Nanobody mutations at the surface of a bacterial UspA domain

Target, a bacterial UspA domain-containing protein: MKMIILAISTTRQSPKTVEYALETAKAQGAKLLGLFIVDPSLPDGIFAKLTDIGFIGDKPSEHLHQSILKEYENRATKRLMEICEMSKAKGLECETIIREGEFLKECLDVIKEKKADMVILTRAKRSYLSRFLFGSAVSELMKYAPCPVKVVEEN

Starting nanobody: QVQLVESGGGSVQPGGSLRLSCVVSGYTVGDLPFGWFRQVPGKGLEWVSGIIERFNSTYYADSVKGRFTISQDNAKNTVYLQMNSLKPEDTAMYYCAALHIDFDTLRFHDYWGKGTQVTVSS

Here is the predicted structure of the unmutated complex.
């Protein structure tokens, strides 16, 4: 059975990307793998801002940093469950994976581990990560991935 | 629209107690970091206390530790500051503030109430 990876790194709605992934998987009789990659820079940014504006004082808090990271993991789980529910509604098999790390490295690792036949990415306006994914990381993914890479534009 | 309305200020003698309330509309209090800040005329804004209930975390400035307690009542959409053992130096305008965080974009927006006056004097 063919496998299509939908790789995401935000909880923002991506209806064009999800629709494309579901239609492609259905047309190819493929299994869908939802891959959520948590970028460590997001928890760091939240922590820095909370410290900057003084809501938590100026003392170090490793516990707070870990709580922020766990919050991102919880959000990733919820988003992937939503995507799998949509996949099941269309009669598709769905698997989910959450990774923490640099997007390029983790995405390539999963593509190789699962022997993916295609990977689909989203590009969304106003996403912190969309500029990053549009830049060198997407270009390097296209260069090094052992399968086709599709980038879907979100409005 | 997110709106914050403080109440519960007033005049008390040293050693007295007050409870400030911050009623929040347009947002559910369980999802945002909240803080209490204070300002004495002619001085800068001073952070007093913060709460992030989702992370079960409360924070206090050294000057108020052991005397003030921040808490949240999600059913009433309200944040509280219990102030005990009040001192003349606690005299200030007290503001409730909330921070909206977009976890996907790292965009932040802070919301402020208009303040409630606390006066501690003989």
């Amino acid at each position: 059975m063919k496998m299509i990876i939908l790789a995401i790194s935000t909880t923002r709605q991506s209806p064009k990307t999800v629709e494309y992934a579901l239609e492609t998987a259905k047309a190819q009789g493929a299994k869908l793998l939802g891959l959520f990659i948590v970028d460590p820079s997001l928890p760091d940014g939240i922590f820095a801002k909370l410290t900057d504006i003084g809501f938590i004082g100026d003392k170090p808090s490793e516990h707070l940093h870990q709580s922020i990271l766990k919050e991102y993991e919880n959000r990733a789980t919820k988003r992937l469950m939503e995507i799998c529910e949509m996949s099941k509604a269309k009669g598709l098999e769905c698997e989910t994976i959450i990774r923490e790390g640099e997007f390029l490295k983790e995405c390539l690792d999963v593509i190789k581990e699962k022997k993916a036949d295609m990977v689909i990415l989203t590009r969304a306006k106003r996403s912190y990560l969309s500029r990053f994914l549009f830049g060198s990381a997407v270009s390097e993914l296209m260069k090094y991935a052992p399968c086709p890479v599709k980038v879907v534009e979100e409005n | 629209q997110v709106q914050l309305v403080e109440s519960g200020g007033g005049s008390v003698q040293p050693g007295g107690s007050l409870r400030l309330s911050c009623v929040v509309s347009g947002y559910t209090v369980g999802d945002l970091p909240f803080g209490w800040f204070r300002q004495v005329p002619g001085k800068g804004l001073e952070w007093v206390s913060g709460i992030i209930e989702r992370f079960n975390s409360t924070y206090y400035a050294d000057s108020v530790k052991g005397r003030f307690t921040i808490s949240q009542d999600n059913a009433k959409n309200t944040v509280y500051l219990q102030m005990n053992s009040l001192k003349p130096e606690d005299t200030a305008m007290y503001y409730c503030a909330a921070l909206h965080i977009d976890f996907d974009t790292l965009r932040f927006h802070d919301y402020w109430g208009k303040g409630t006056q606390v006066t501690v004097s003989s």

The site is largely helical. Target L42, I46, L50, I53, L64, I68 and Y72 provide nonpolar surface, with K49, E71 and R75 adding charge. Loops contribute target T10 to R12, G54 to I56, D58, K59 and S127 to L129. The nanobody meets them with CDR2, CDR3 and part of its framework.

Numbering is sequential along each chain, not an antibody scheme, and residues are the binder's unless marked as the target's. Nothing here is measured in a lab: all structures and effects are computed. Each design is compared with the parent, the best design so far.

T105Q and F108E, both in CDR3, sharply reduce predicted binding, and no reliable pose emerges. In the parent, T105 only grazes target R12 and Y128, while F108 lies against target I46 and K49. Replacing that ring with a carboxylate plausibly costs nonpolar contact, though the two mutations cannot be separated.

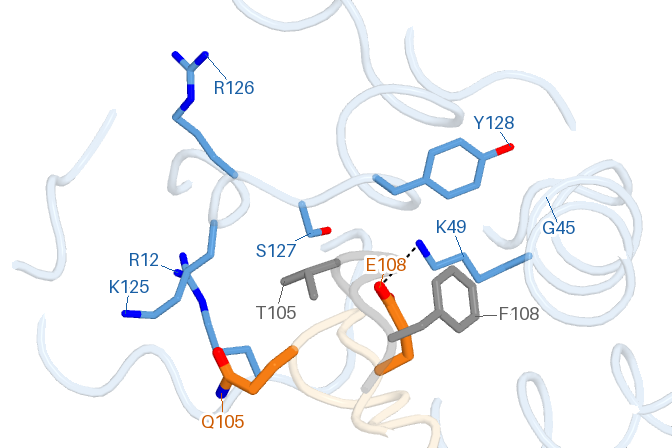
F108E and T105Q near target R12, K49 and Y128, with old side chains gray, new ones orange and target residues blue. Each close-up shows one of several predicted models, with close polar atoms joined by dashes; the discussion ignores those that don't recur across predictions.

F34Y in CDR1 leaves predicted binding essentially unchanged. Either ring just brushes target F55, so the added hydroxyl seems to matter little, although neighboring P33 gains contact with that residue. The parent stays.

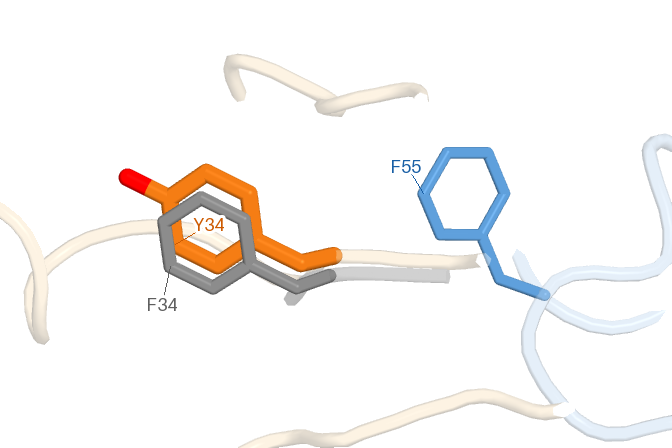
F34Y beside target F55.

Y59T in CDR2 is strongly disfavored by the calculation. The tyrosine rests on target I56, and with threonine the complex cannot be placed with confidence. A short, branched side chain probably cannot cover the same surface.

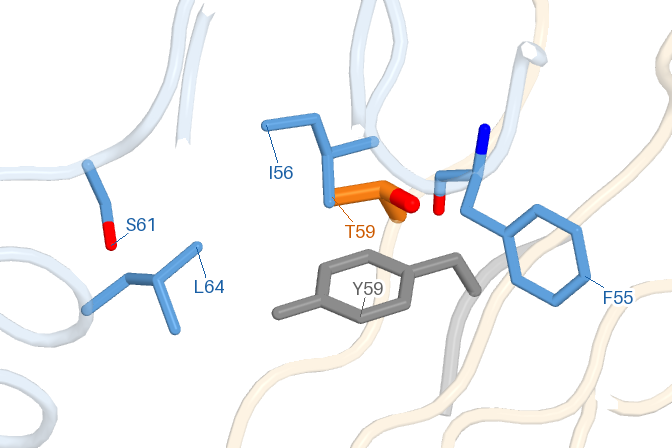
Y59T with target F55, I56 and L64.

With Y59D, predicted affinity decreases. Aspartate gives up target I56 and only skims target G57. The salt bridge from framework D62 to target K59 also goes, while I52 picks up target L64. Both substitutions suggest that this position benefits from a large ring.

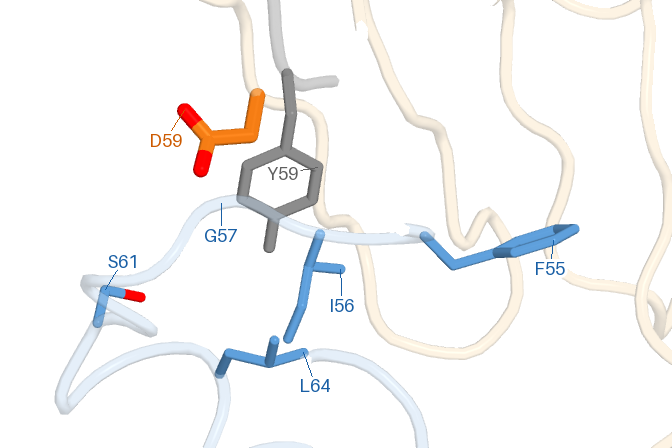
Y59D with target I56, G57 and L64.

S57L in CDR2 improves predicted binding. Serine has no persistent partner, whereas leucine reaches target L64, likely extending the nonpolar patch that binder F55 already covers. This design becomes the parent.

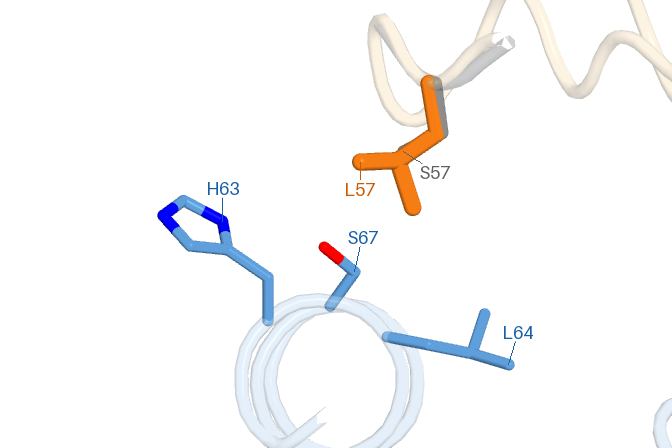
S57L next to target H63, L64 and S67.

F55I in CDR2 with F103N in CDR3 makes the modelled interface deteriorate severely, leaving no dependable pose. In the parent, F55 lies along target L64, S67, I68 and E71. F103 sits among target I46, E71, Y72 and R75, its backbone hydrogen-bonded to target Y72. Two broad aromatic contacts are removed at once, and either loss could be responsible.

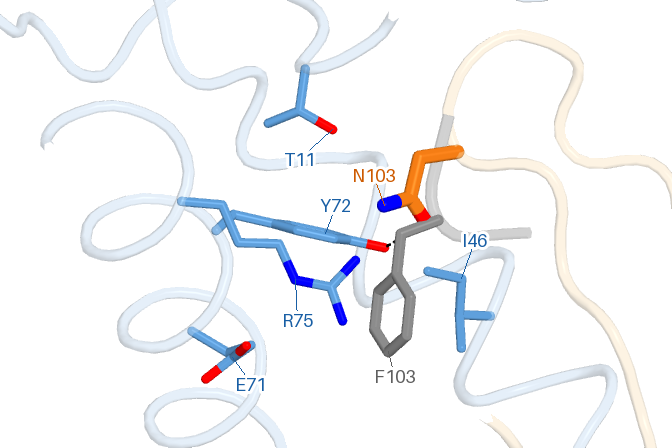
F103N among target I46, E71, Y72 and R75.

R54I and L57E, both in CDR2, are expected to reduce affinity. Isoleucine still touches target E71 but cannot keep arginine's salt bridge. Glutamate trades the leucine's contact with target L64 for a hydrogen bond to target H63. D104 gains hydrogen bonds to target T10 and R12, and D62 loses its bridge to target K59. The new polar contacts apparently do not repay the losses.

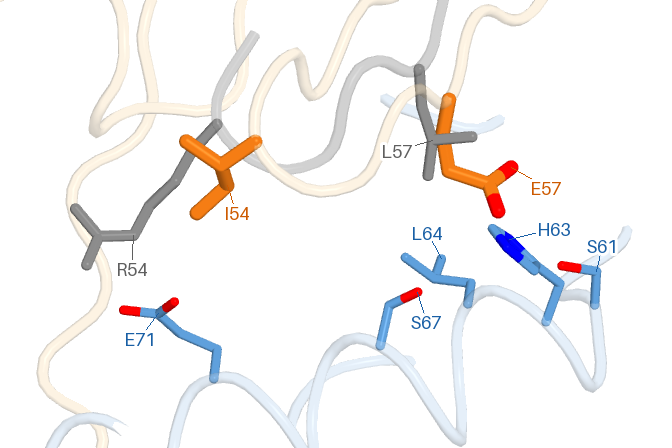
L57E and R54I with target H63, L64 and E71.

H100Y and L106V in CDR3 increase predicted affinity. Position 100 has no lasting target contact as either residue. Valine keeps the leucine's contacts with target L42 and I46, adds target G45, and hydrogen-bonds through its backbone to target K49. The smaller side chain may let the loop settle closer to the helix, but an indirect contribution from Y100 cannot be excluded. Both mutations are carried forward.

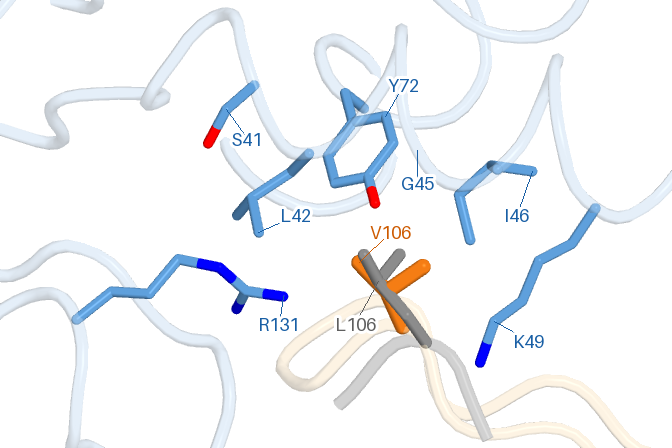
L106V with target L42, G45, I46 and K49.

Y59N in CDR2 with I101M in CDR3 is disfavored by the calculation. Asparagine replaces the ring's packing on target I56 with a hydrogen bond to its backbone. Methionine touches target L50, as isoleucine does in this parent, and R54 moves near the like charge of target R75. The result fits the earlier losses at position 59, although methionine may share the blame.

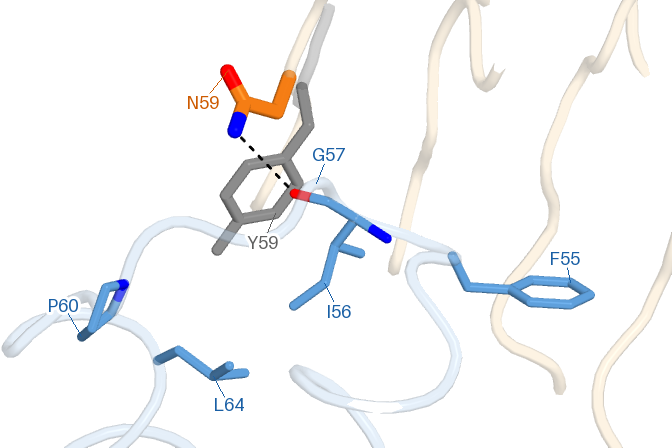
Y59N with target F55, I56 and G57.

For F55H in CDR2 and D104A in CDR3, predicted binding falls steeply and the pose is unresolved. Histidine offers a smaller, more polar ring to target L64 and I68. D104 normally touches target T10 and hydrogen-bonds to the side chain and backbone of target T11, which an alanine side chain cannot do. Either change might explain the fall.

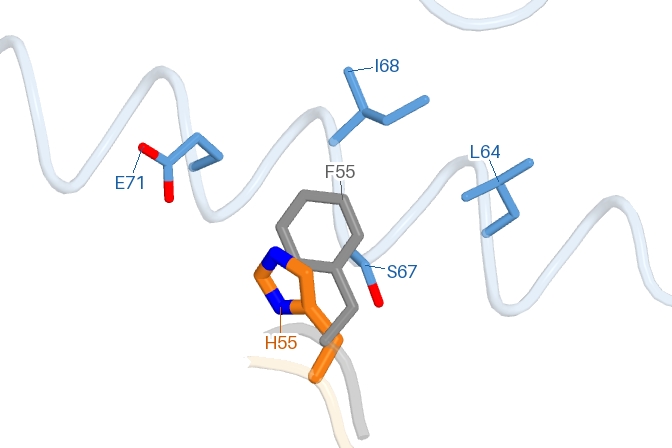
F55H laid onto the parent's pose, with target L64, S67, I68 and E71.

F55W in CDR2 and I101E in CDR3 are expected to reduce affinity greatly, with no trustworthy pose. Tryptophan may be too bulky for the phenylalanine's place on the helix, and glutamate puts a charge where isoleucine meets target L50. Every F55 replacement so far has a companion mutation, so its own cost remains uncertain.

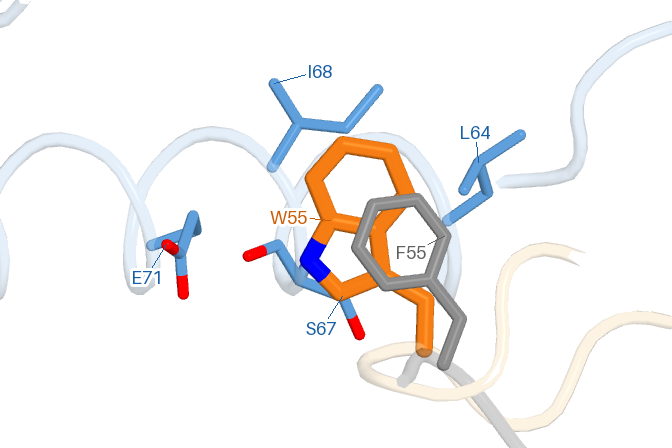
F55W against target L64, S67, I68 and E71.

D102G in CDR3 causes a large drop in predicted affinity, and the binder no longer docks convincingly. In this parent the aspartate forms a salt bridge with target R12. Glycine removes the charge and may also loosen the loop that presents F103 and D104.

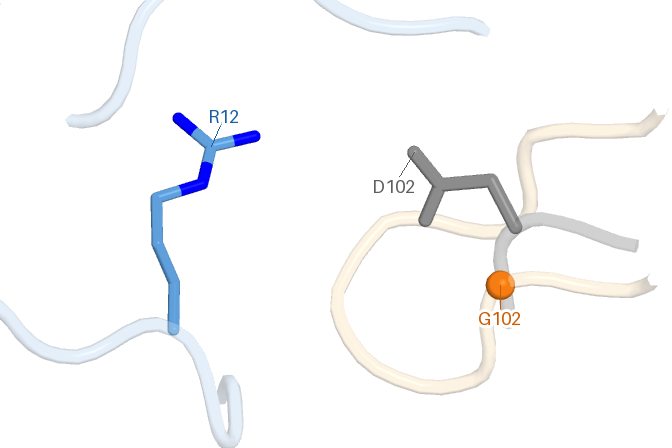
D102G near target R12.

The CDR3 pair D102Y and F103R is heavily disfavored by the calculation and yields no credible pose. Tyrosine also forfeits the bridge to target R12. Arginine would bring positive charge near target R75, in place of a ring resting on target I46 and Y72. Both are plausible liabilities.

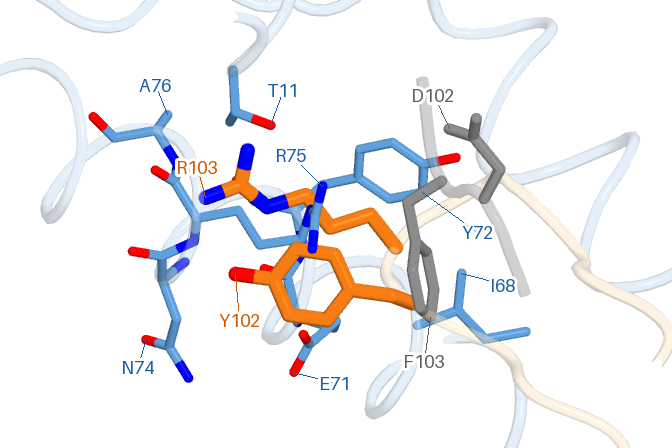
F103R and D102Y laid onto the parent's pose, with target T11, E71, Y72 and R75.

With D104Y in CDR3, the modelled interface deteriorates. Tyrosine keeps contact with target T10 but loses the hydrogen bonds to target T11, and T105 leaves target Y128. This threonine-bearing loop seems to suit a compact hydrogen-bond acceptor better than a bulky ring.

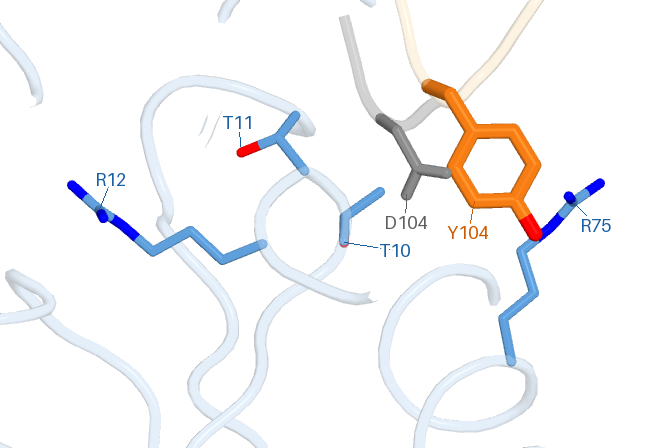
D104Y with target T10, T11 and R12.

A97F, at the base of CDR3, is expected to enhance affinity. Alanine makes no consistent contact in this parent, but phenylalanine reaches target I53. Framework F37 and W47 join it there, and P33 gains target L50. This nonpolar cluster appears to outweigh the losses, which include L99's contact with target F55 and V106's backbone bond to target K49. The design becomes the parent.

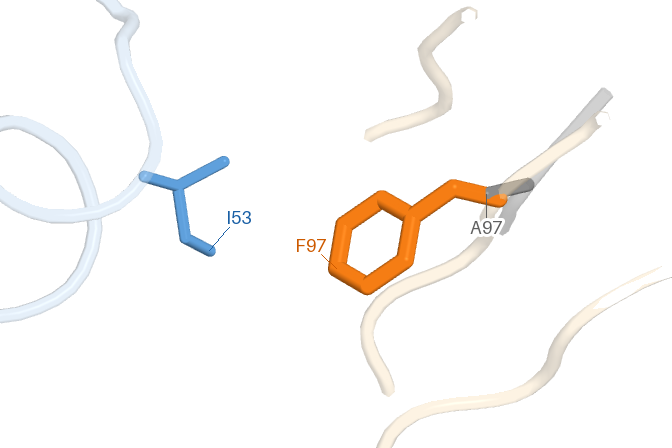
A97F beside target I53.

F97I lowers predicted binding. Isoleucine meets target F55 instead of target I53, and F37 and W47 lose target I53 too, although F108 gains it. Nonpolar character alone seems insufficient, and the ring's reach and shape probably hold the cluster together.

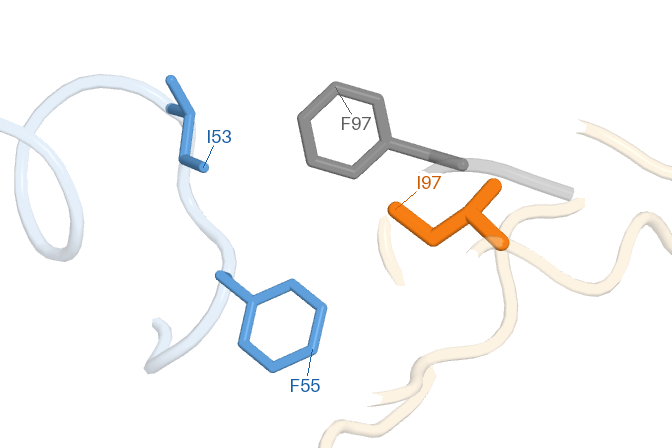
F97I with target I53 and F55.

D110E in CDR3 makes no appreciable difference to predicted affinity. Both acids form a salt bridge with target K49, whose flexible side chain presumably accommodates the extra methylene. The parent stays.

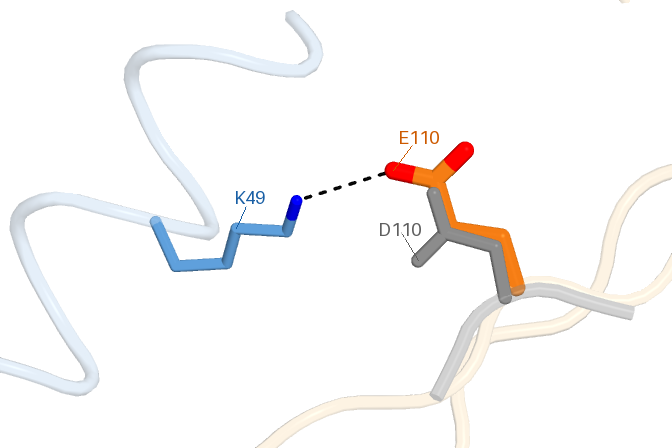
D110E near target K49.

The best design carries S57L, A97F, H100Y and L106V. Its predicted binding is greatly improved over the start, and its interface is modelled with confidence.

Final nanobody: QVQLVESGGGSVQPGGSLRLSCVVSGYTVGDLPFGWFRQVPGKGLEWVSGIIERFNLTYYADSVKGRFTISQDNAKNTVYLQMNSLKPEDTAMYYCFALYIDFDTVRFHDYWGKGTQVTVSS

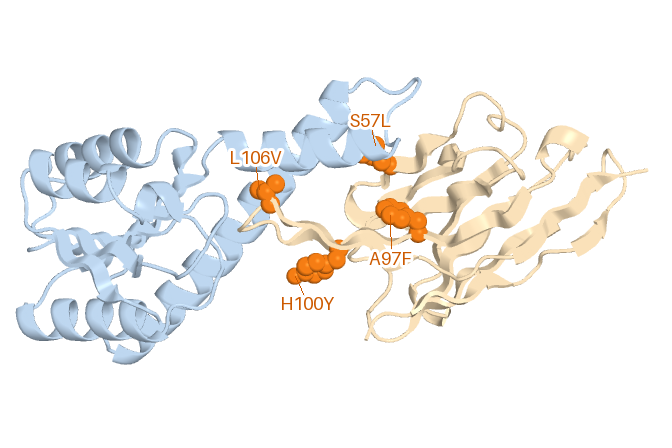
The final complex, with the target pale blue, the binder pale orange and side chains that differ from the start as orange spheres.

The predictions favor broad nonpolar coverage of this target. The clearest support is for leucine at 57 against target L64, phenylalanine at 97 joining F37 and W47 around target I53, and tyrosine at 59 on target I56. F55 on the target L64 to E71 stretch, F103 against target Y72, and I101 and F108 on target I46 also look worth keeping, though they are changed only in pairs. Compact V106 suits target L42, G45 and I46, but shares its credit with Y100.

Among polar positions, the calculation favors D104 for hydrogen bonds to target T11, and D102, although its bridge to target R12 is not among the final contacts. R54 pairs with target E71, and either acid at 110 serves target K49. The changes to avoid, on these predictions, are shrinking the rings at 59 or 97, putting charged or small polar residues on the nonpolar patches, and giving up the aspartates at 102 and 104.